A nanobody against the AIG2-like domain of a gamma-glutamylcyclotransferase from Paenibacillus

The target is the gamma-glutamylcyclotransferase AIG2-like domain-containing protein from Paenibacillus sp. YN15, and the binder is a nanobody. Residues are numbered sequentially along each chain as shown.

Target: MHHSPSRAYTMIRAEVCTDSYSAAGGIMGYYYLFSYGTFIDREVQHILFGRNVTVGAAVLPGYSRFAAEDGYYYVLPAPGCCVKGELLCLSADDLVVADLWEDVPKYVRALKTVLRENGTAVTAYVYCRSNPQARKPAPPGTLAAIPRSRVIAAAKELAAELSPGDRR

Starting binder: EVQLVESGGGLVQAGGSLRLSCAASGFGASILGRTWYRQAPGKEREWVAAIYGGDVIFYADSVKGRFTISRDNSKNTVYLQMNSLKPEDTAVYYCNVVTGDENGEFEQYWGQGTQVTVSS

Structure prediction before any mutation:
Amino acid sequence: MHHSPSRAYTMIRAEVCTDSYSAAGGIMGYYYLFSYGTFIDREVQHILFGRNVTVGAAVLPGYSRFAAEDGYYYVLPAPGCCVKGELLCLSADDLVVADLWEDVPKYVRALKTVLRENGTAVTAYVYCRSNPQARKPAPPGTLAAIPRSRVIAAAKELAAELSPGDRR
Amino acid sequence: EVQLVESGGGLVQAGGSLRLSCAASGFGASILGRTWYRQAPGKEREWVAAIYGGDVIFYADSVKGRFTISRDNSKNTVYLQMNSLKPEDTAVYYCNVVTGDENGEFEQYWGQGTQVTVSS
Repeated sequence: MHHSPSRAYTMIRAEVCTDSYSAAGGIMGYYYLFSYGTFIDREVQHILFGRNVTVGAAVLPGYSRFAAEDGYYYVLPAPGCCVKGELLCLSADDLVVADLWEDVPKYVRALKTVLRENGTAVTAYVYCRSNPQARKPAPPGTLAAIPRSRVIAAAKELAAELSPGDRR
Repeated sequence: EVQLVESGGGLVQAGGSLRLSCAASGFGASILGRTWYRQAPGKEREWVAAIYGGDVIFYADSVKGRFTISRDNSKNTVYLQMNSLKPEDTAVYYCNVVTGDENGEFEQYWGQGTQVTVSS
């Protein structure tokens, strides 16, 4: 006996993550972002967003991960593959910071289907590189092809630019 | 027309093994992920195991070390090898497929289920 297909809903925008929404009183939306690179790092999250924003493990199906010449990672379509990463829950203000970190339009946000480890599918933002370069495979389990200390230093530099009170 | 067909359920004594199969047809190239769920009488349907592209695999804590999910792409089929079965594993087991498009929209499809009964 066959089960007919059903569709619960269509998602045009990233799904709003609810845990932070109730604390904000409903004024600001919170959005899923799937990260496959430096945003997974808890120290990077604290420097850029002021808190841990990780929701949990997830995958981006139909993609593979590559290293760019600058040592940061990007994804390209690859049928039959998937990219391991994490879902993050970001406010609209956090997404502005994320865009600055991703150096838009070097990377731009796109909506993709992301699968959580518990079988749940969500629509999430994913940063995709605008002009991909060499197709060097990114080593599994790594967040960037440059030293972590340089990633942390870059995050601190951006955070300092966002805090004008530290300037004279 | 899309179809998901589970098979391999049955009656088995505690400590025994079963292998479930889920054959998918009619989906073309749009499958993003394949999962197993189960539902015991009077309980909510619960997630059991998932296999995604690149053989990325996840298990529910209650089945880790006892169940193994795998696939045969030439047959478009996913398997669930269930070892060291317990009476608590008694349920209807459902296959689930997620499909998606380039805009991040997705759908889920369910099979009809196959009964697994583990007697003490």

The structures and the changes in binding described here are a computational model's predictions, not observations.

The first trial combined Tyr52→Arg/Gly104→Leu/Glu105→Gly. In the starting binder, Tyr52 in CDR2 packed on the target's Val59 and Leu115 and hydrogen-bonded to the backbone of Arg116. In CDR3, Gly104 made backbone hydrogen bonds to Thr113 and Thr123, and Glu105 only grazed Thr113. What is modeled in this case is a triple swap, and it appears to impair binding to the target severely. Arg52 kept the tyrosine's contacts and added a hydrogen bond to the backbone of Glu117, but Gly104's bonds were gone and Leu104 packed on Tyr9 instead. A charged side chain probably sits poorly against Val59 and Leu115, though the three swaps cannot be separated.

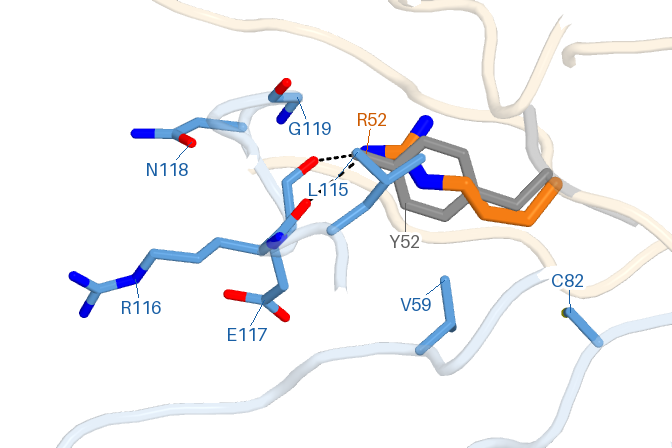
Tyr52→Arg beside target residues Val59, Leu115, Arg116 and Glu117, with the old side chain in gray, the new one in orange and the target in blue. Throughout, dashed lines are the polar contacts of just the one model drawn; only those that persist from model to model count as bonds in the text.

The second trial was Leu32→Gly/Gly100→Ser/Glu107→Phe. Leu32, in CDR1, packed on the target's Pro61 and Thr113. In CDR3, Gly100 brushed Thr113 and Glu107 had no lasting contact. The combination is predicted to be strongly unfavorable for binding. Gly32 touched nothing steadily, Phe107 found Arg7, and the binder shifted, losing backbone hydrogen bonds from Gly54 and Gly104. Glycine has no side chain to cover Pro61, which may explain part of the loss.

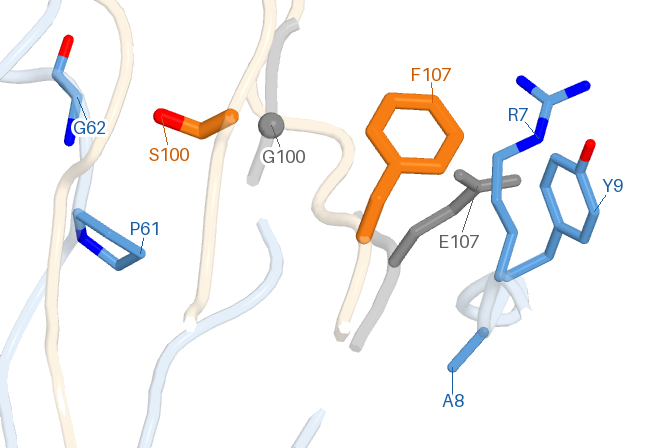
Glu107→Phe and Gly100→Ser near target residues Arg7, Tyr9 and Pro61, with the old binder laid onto the new pose.

The third trial made one swap at the same CDR1 position, Leu32→Val, with Leu32 again starting from Pro61 and Thr113. According to the prediction, Leu32→Val makes the binder better at holding the target. Val32 packed on Pro61 and Leu115. The binder shifted, and Tyr52 gained packing on Cys82 and Glu117 and a hydrogen bond to the backbone of Glu117, while backbone bonds from Gly54 and Gly104 were lost. A smaller nonpolar side chain seems to suit this patch. Val32 was carried forward into the parent sequence.

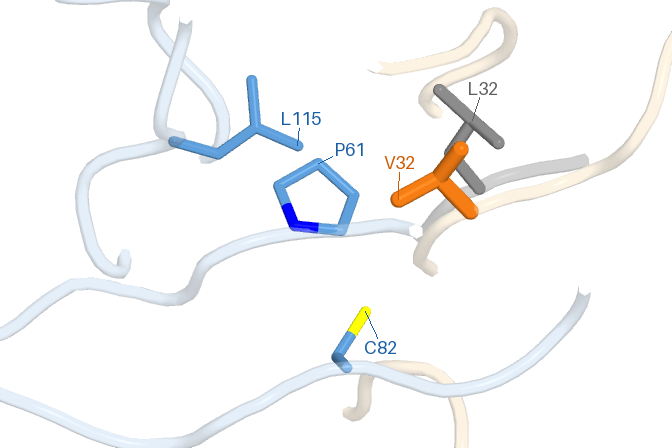
Leu32→Val near target residues Pro61, Cys82 and Leu115, with the old binder laid onto the new pose.

The fourth trial changed three neighbors in CDR2, Ile57→Ser/Phe58→Tyr/Tyr59→Arg. Ile57 lightly touched the target's Lys84, Phe58 packed on Ala57, Val59, Lys84 and Glu117, and Tyr59 had no steady contact. What is modeled in this case is a more polar stretch of CDR2, and it appears to impair binding to the target. Tyr58 lost Lys84, Ser57 lost its light touch, and nearby Tyr52 and Val56 lost some packing. Reduced nonpolar contact is the likely reason, but no single swap can be blamed. The parent sequence was unchanged.

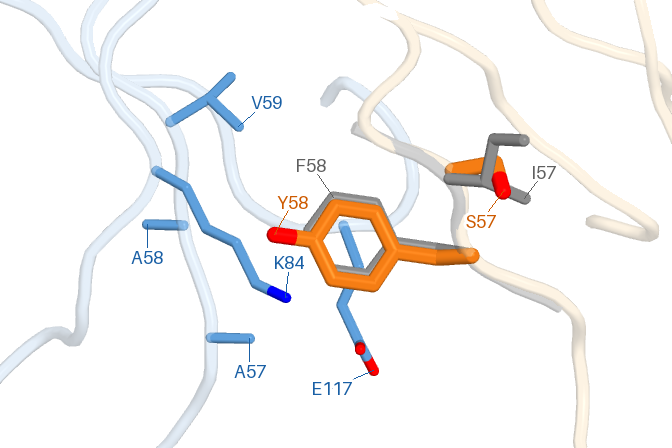
Phe58→Tyr and Ile57→Ser near target residues Ala57, Val59, Lys84 and Glu117, with the old binder laid onto the new pose.

The fifth trial was Val56→Thr, also in CDR2. Val56 packed on the target's Val59, Cys82 and Lys84. The swap is predicted to be unfavorable for binding. Thr56 kept only Lys84, and the binder shifted enough to cost Tyr52 its packing on Cys82 and Gly53 its backbone hydrogen bond there. Threonine is close to valine in size but more polar, which probably suits Val59 and Cys82 less well.

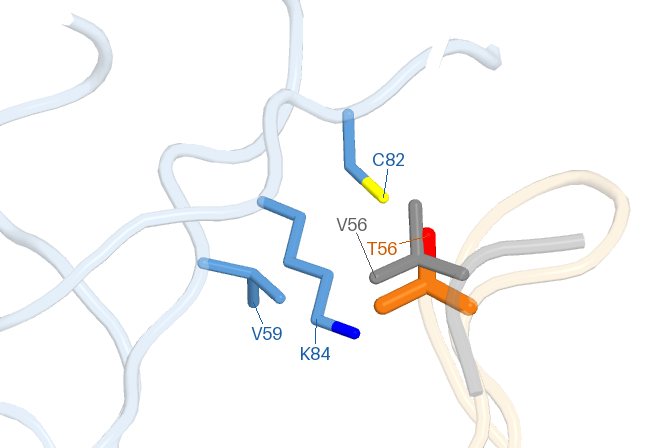
Val56→Thr beside target residues Val59, Cys82 and Lys84.

The sixth trial was Glu105→Asp in CDR3, where Glu105 had no steady contact with the target in the parent sequence. According to the prediction, Glu105→Asp makes the binder no better or worse at holding the target. Asp105 touched nothing steadily either. The charge is the same and the site lies off the interface, so little change would be expected.

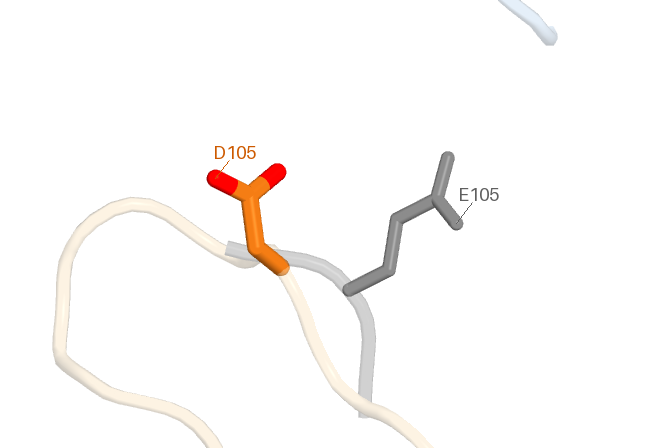
Glu105→Asp, with no target residue close enough to be drawn.

The seventh trial was Tyr52→Val/Glu102→Ile/Gln108→Tyr. By now Tyr52 packed on the target's Val59, Cys82, Leu115 and Glu117 and hydrogen-bonded to the backbone of Arg116, Glu117 and Gly119. In CDR3, Glu102 packed on Tyr63 and Gln108 hydrogen-bonded to the backbone of Gly119. What is modeled in this case is a triple swap across two loops, and it appears to impair binding to the target. Val52 kept only Val59 and Leu115. Ile102 reached Gly62 as well as Tyr63, and Tyr108 made new contacts with Ala8, Thr120 and Ala121. Those gains did not compensate, perhaps because valine lacks the broad aromatic ring of tyrosine.

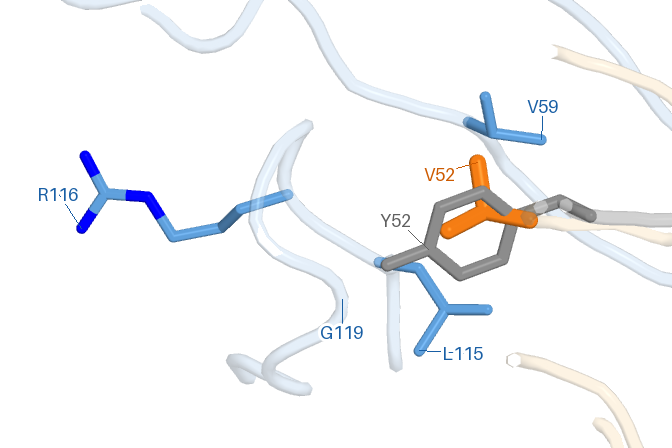
Tyr52→Val near target residues Val59, Leu115, Arg116 and Gly119, with the old binder laid onto the new pose.

The eighth trial returned to Val56, which still packed on Val59, Cys82 and Lys84, with Val56→Asp. The swap is predicted to be unfavorable for binding. Asp56 stayed against Lys84, whose charge is opposite, but lost Val59 and Cys82. Hydrogen bonds from Tyr52, Gly53 and Gln108 went too. A charged group is probably a poor match for the nonpolar part of this site.

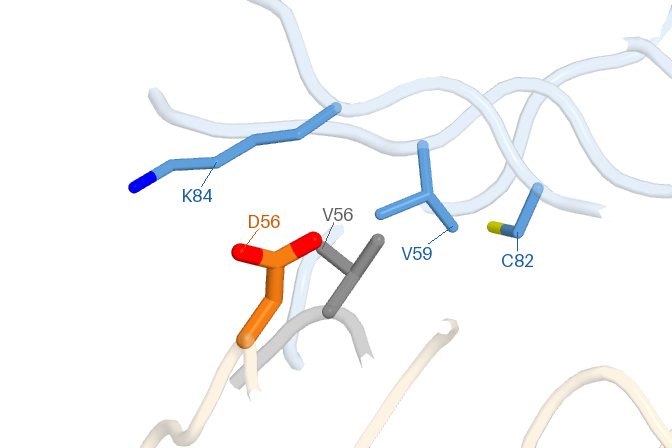
Val56→Asp beside target residues Val59, Cys82 and Lys84.

The ninth trial was Thr35→Phe/Gly53→Ser/Val98→Ala. Thr35 in CDR1 lightly touched the target's Glu117 and Asn118, Gly53 in CDR2 shared a backbone hydrogen bond with Cys82, and Val98 in CDR3 packed on Leu115 and Gly119. According to the prediction, this set makes the binder no better or worse at holding the target. Phe35 packed on Asn118 and Gly119 and Ser53 on Cys81, while Ala98 kept only a slight touch on Leu115. The larger ring at 35 may have offset the smaller side chain at 98.

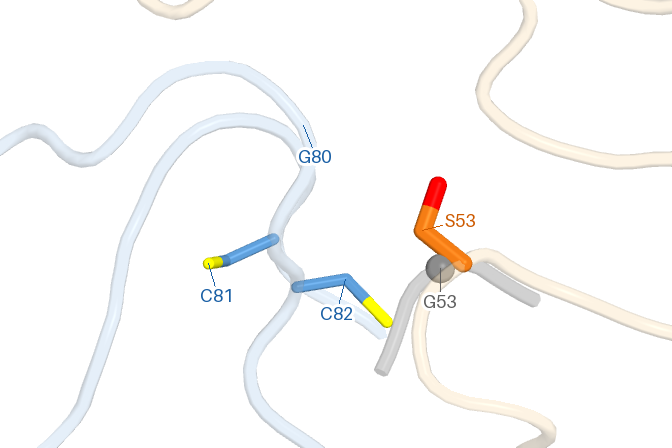
Gly53→Ser beside target residues Gly80, Cys81 and Cys82.

The tenth trial took Thr35, with its light touch on Glu117 and Asn118, and made Thr35→Ser alone. What is modeled in this case is a slightly smaller side chain, and it appears to impair binding to the target. Ser35 had no steady contact, and Gln108 lost its hydrogen bond to the backbone of Gly119. The lost contacts fit the direction of the result, but they do not fully explain it.

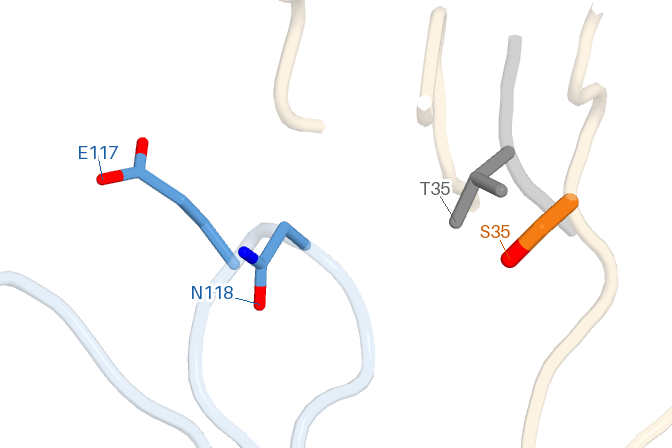
Thr35→Ser near target residues Glu117 and Asn118.

The eleventh trial was Tyr52→Phe/Gly53→Asn/Glu105→Asp. Tyr52 had its wide packing and three hydrogen bonds to the target's backbone, Gly53 its backbone bond with Cys82, and Glu105 no steady contact. The combination is predicted to be favorable for binding. Phe52 gave up the hydrogen bonds but packed on Val59, Leu115, Glu117 and Gly119. Asn53 packed on Gly80 and Cys81, and Trp47, in the framework, gained a hydrogen bond to the backbone of Glu117. Phenylalanine keeps the aromatic ring without the hydroxyl, which may suit this largely nonpolar site. Glu105→Asp was neutral alone, so the gain more likely lies at 52, 53 or both. All three swaps joined Val32 in the parent sequence.

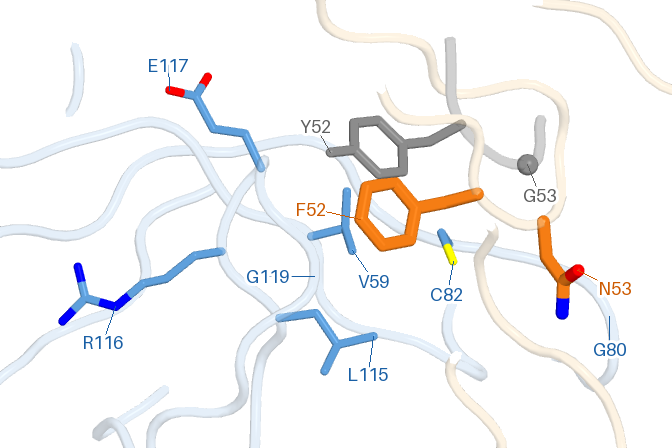
Tyr52→Phe and Gly53→Asn near target residues Val59, Gly80, Leu115, Glu117 and Gly119.

The twelfth trial was Phe52→Asp/Gly104→Ser/Phe106→Trp. Phe52 had the packing just described, Gly104 skimmed Thr113, and Phe106 in CDR3 packed on the target's Pro61, Thr113, Leu115 and Ala121. According to the prediction, this set makes the binder much worse at holding the target. The model could not place the variant reliably, so its contacts cannot be read. A negative charge in place of Phe52 is a plausible cause, though not an isolated one.

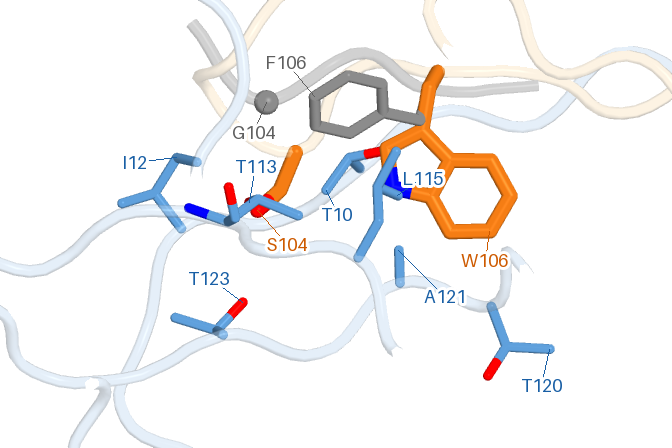
Phe106→Trp and Gly104→Ser near target residues Thr113, Leu115 and Ala121, with the variant laid onto the earlier design's pose.

The thirteenth trial was Asn53→Trp/Asp105→Asn/Tyr109→Trp. Asn53 packed on Gly80 and Cys81, while Asp105 and Tyr109, both in CDR3, had no steady contact. What is modeled in this case is a larger CDR2 side chain with two CDR3 swaps, and it appears to leave binding to the target unaffected. Trp53 spread over Pro61, Gly62, Gly80, Cys81 and Cys82, Asn105 met Tyr9, and Trp109 met His3. The contacts do not show why this extra packing brought no gain.

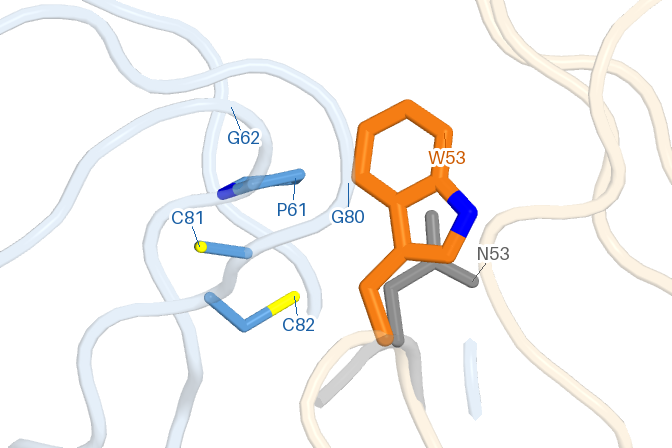
Asn53→Trp beside target residues Pro61, Gly62, Gly80, Cys81 and Cys82.

The fourteenth trial was Gly104→Thr, at the CDR3 glycine that skimmed Thr113. The swap is predicted to be neutral for binding. Thr104 had no steady contact. Glu102 gained a hydrogen bond to Tyr63 and Gln108 lost the one to the backbone of Gly119, changes that may have balanced.

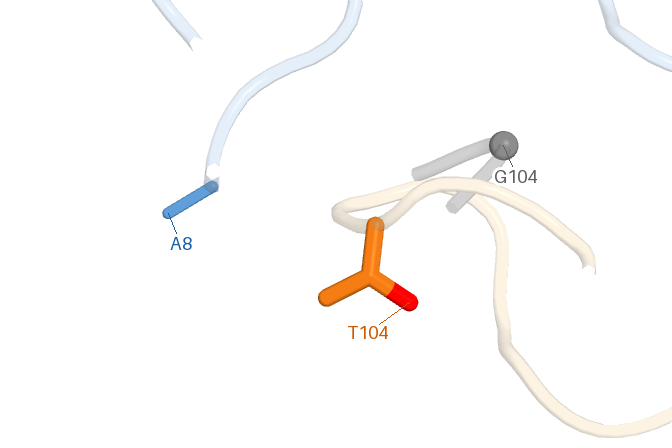
Gly104→Thr near target residue Ala8, with the old binder laid onto the new pose.

The fifteenth trial was Thr35→His/Phe52→Leu/Phe58→Asp. Thr35 lightly touched Asn118 and Gly119, Phe52 packed on Val59, Leu115, Glu117 and Gly119, and Phe58 on Ala57, Val59, Lys84 and Glu117. According to the prediction, this set makes the binder much worse at holding the target. Again there was no dependable placement to read contacts from. Losing two aromatic rings, one of them to a charged residue, probably contributed.

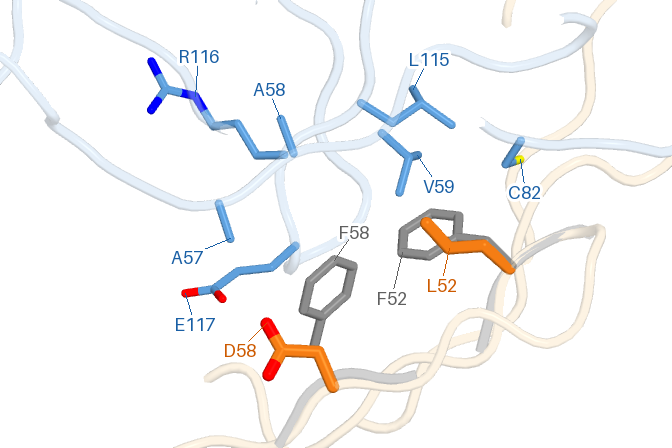
Phe52→Leu and Phe58→Asp near target residues Ala57, Val59, Leu115 and Glu117, with the variant laid onto the earlier design's pose.

The sixteenth trial was Gly104→Phe/Asp105→Ser/Phe106→Trp, all in CDR3. Gly104 skimmed Thr113, Asp105 had no steady contact, and Phe106 packed on Pro61, Thr113, Leu115 and Ala121. What is modeled in this case is a reworked CDR3 tip, and it appears to leave binding to the target unaffected. Trp106 kept all four contacts and added a hydrogen bond to Thr113, while Phe104 and Ser105 found no steady ones. One large aromatic side chain seems able to stand in for another at 106.

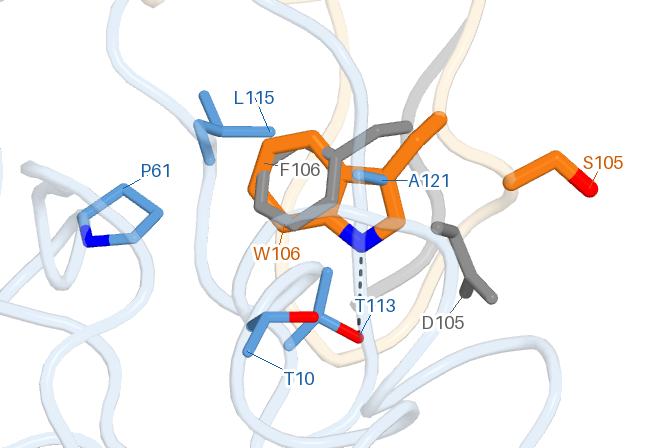
Phe106→Trp and Asp105→Ser near target residues Pro61, Thr113, Leu115 and Ala121.

The seventeenth trial was Val56→Tyr/Val98→Thr/Phe106→Met. Val56 packed on Val59 and Lys84, Val98 on Leu115 and Gly119, and Phe106 on its usual four residues. The combination is predicted to be neutral for binding. Tyr56 packed on Val59, Cys82, Val83 and Lys84 and hydrogen-bonded to the backbone of Cys82. Thr98 lost Gly119, Met106 lost Ala121, and Trp47 lost its hydrogen bond. The larger contact at 56 may have paid for these losses.

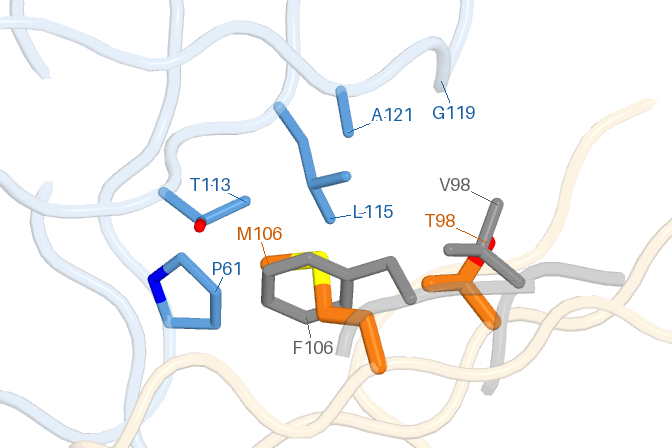
Phe106→Met and Val98→Thr near target residues Pro61, Thr113, Leu115, Gly119 and Ala121.

The best design overall is therefore the parent sequence from the eleventh trial, which carries Leu32→Val, Tyr52→Phe, Gly53→Asn and Glu105→Asp. It is predicted to bind far better than the starting binder, and its modeled interface is confident.

Final binder: EVQLVESGGGLVQAGGSLRLSCAASGFGASIVGRTWYRQAPGKEREWVAAIFNGDVIFYADSVKGRFTISRDNSKNTVYLQMNSLKPEDTAVYYCNVVTGDENGDFEQYWGQGTQVTVSS

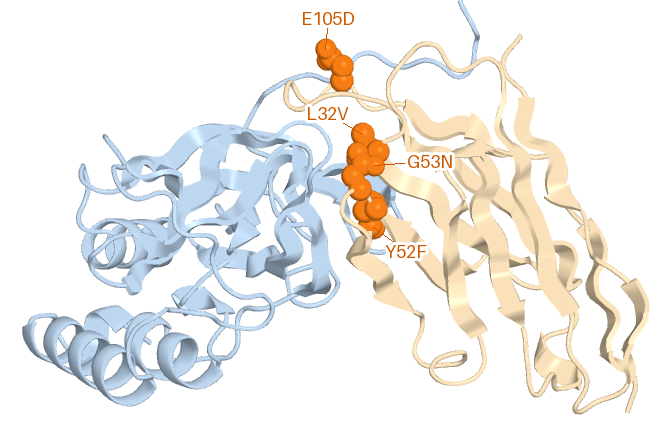
The whole final complex, with the target in pale blue, the binder in pale orange and the side chains that differ from the start as orange spheres.

The predictions favor a binder that lays nonpolar and aromatic side chains over the target's Val59, Pro61 and Leu115. Position 52 carries much of this: phenylalanine came with the better result, while every set with arginine, valine, aspartate or leucine there did worse, though always alongside other swaps. Position 58 also seems to want phenylalanine. Position 32 favors a modest nonpolar side chain, with valine better than leucine. Position 56 needs packing on Val59: threonine and aspartate each did worse alone, while tyrosine was tolerated in a set. Position 106 wants bulk, and tryptophan or methionine served in neutral sets. At the edge, Trp47 and Gln108 add hydrogen bonds to the target's backbone, and Thr35 is better not trimmed to serine. Asparagine suits position 53, but a larger side chain there brought no gain. Position 105 tolerates change, and 104 accepted threonine alone. Above all, the predictions advise against putting charge at 52 or 56, and probably at 58.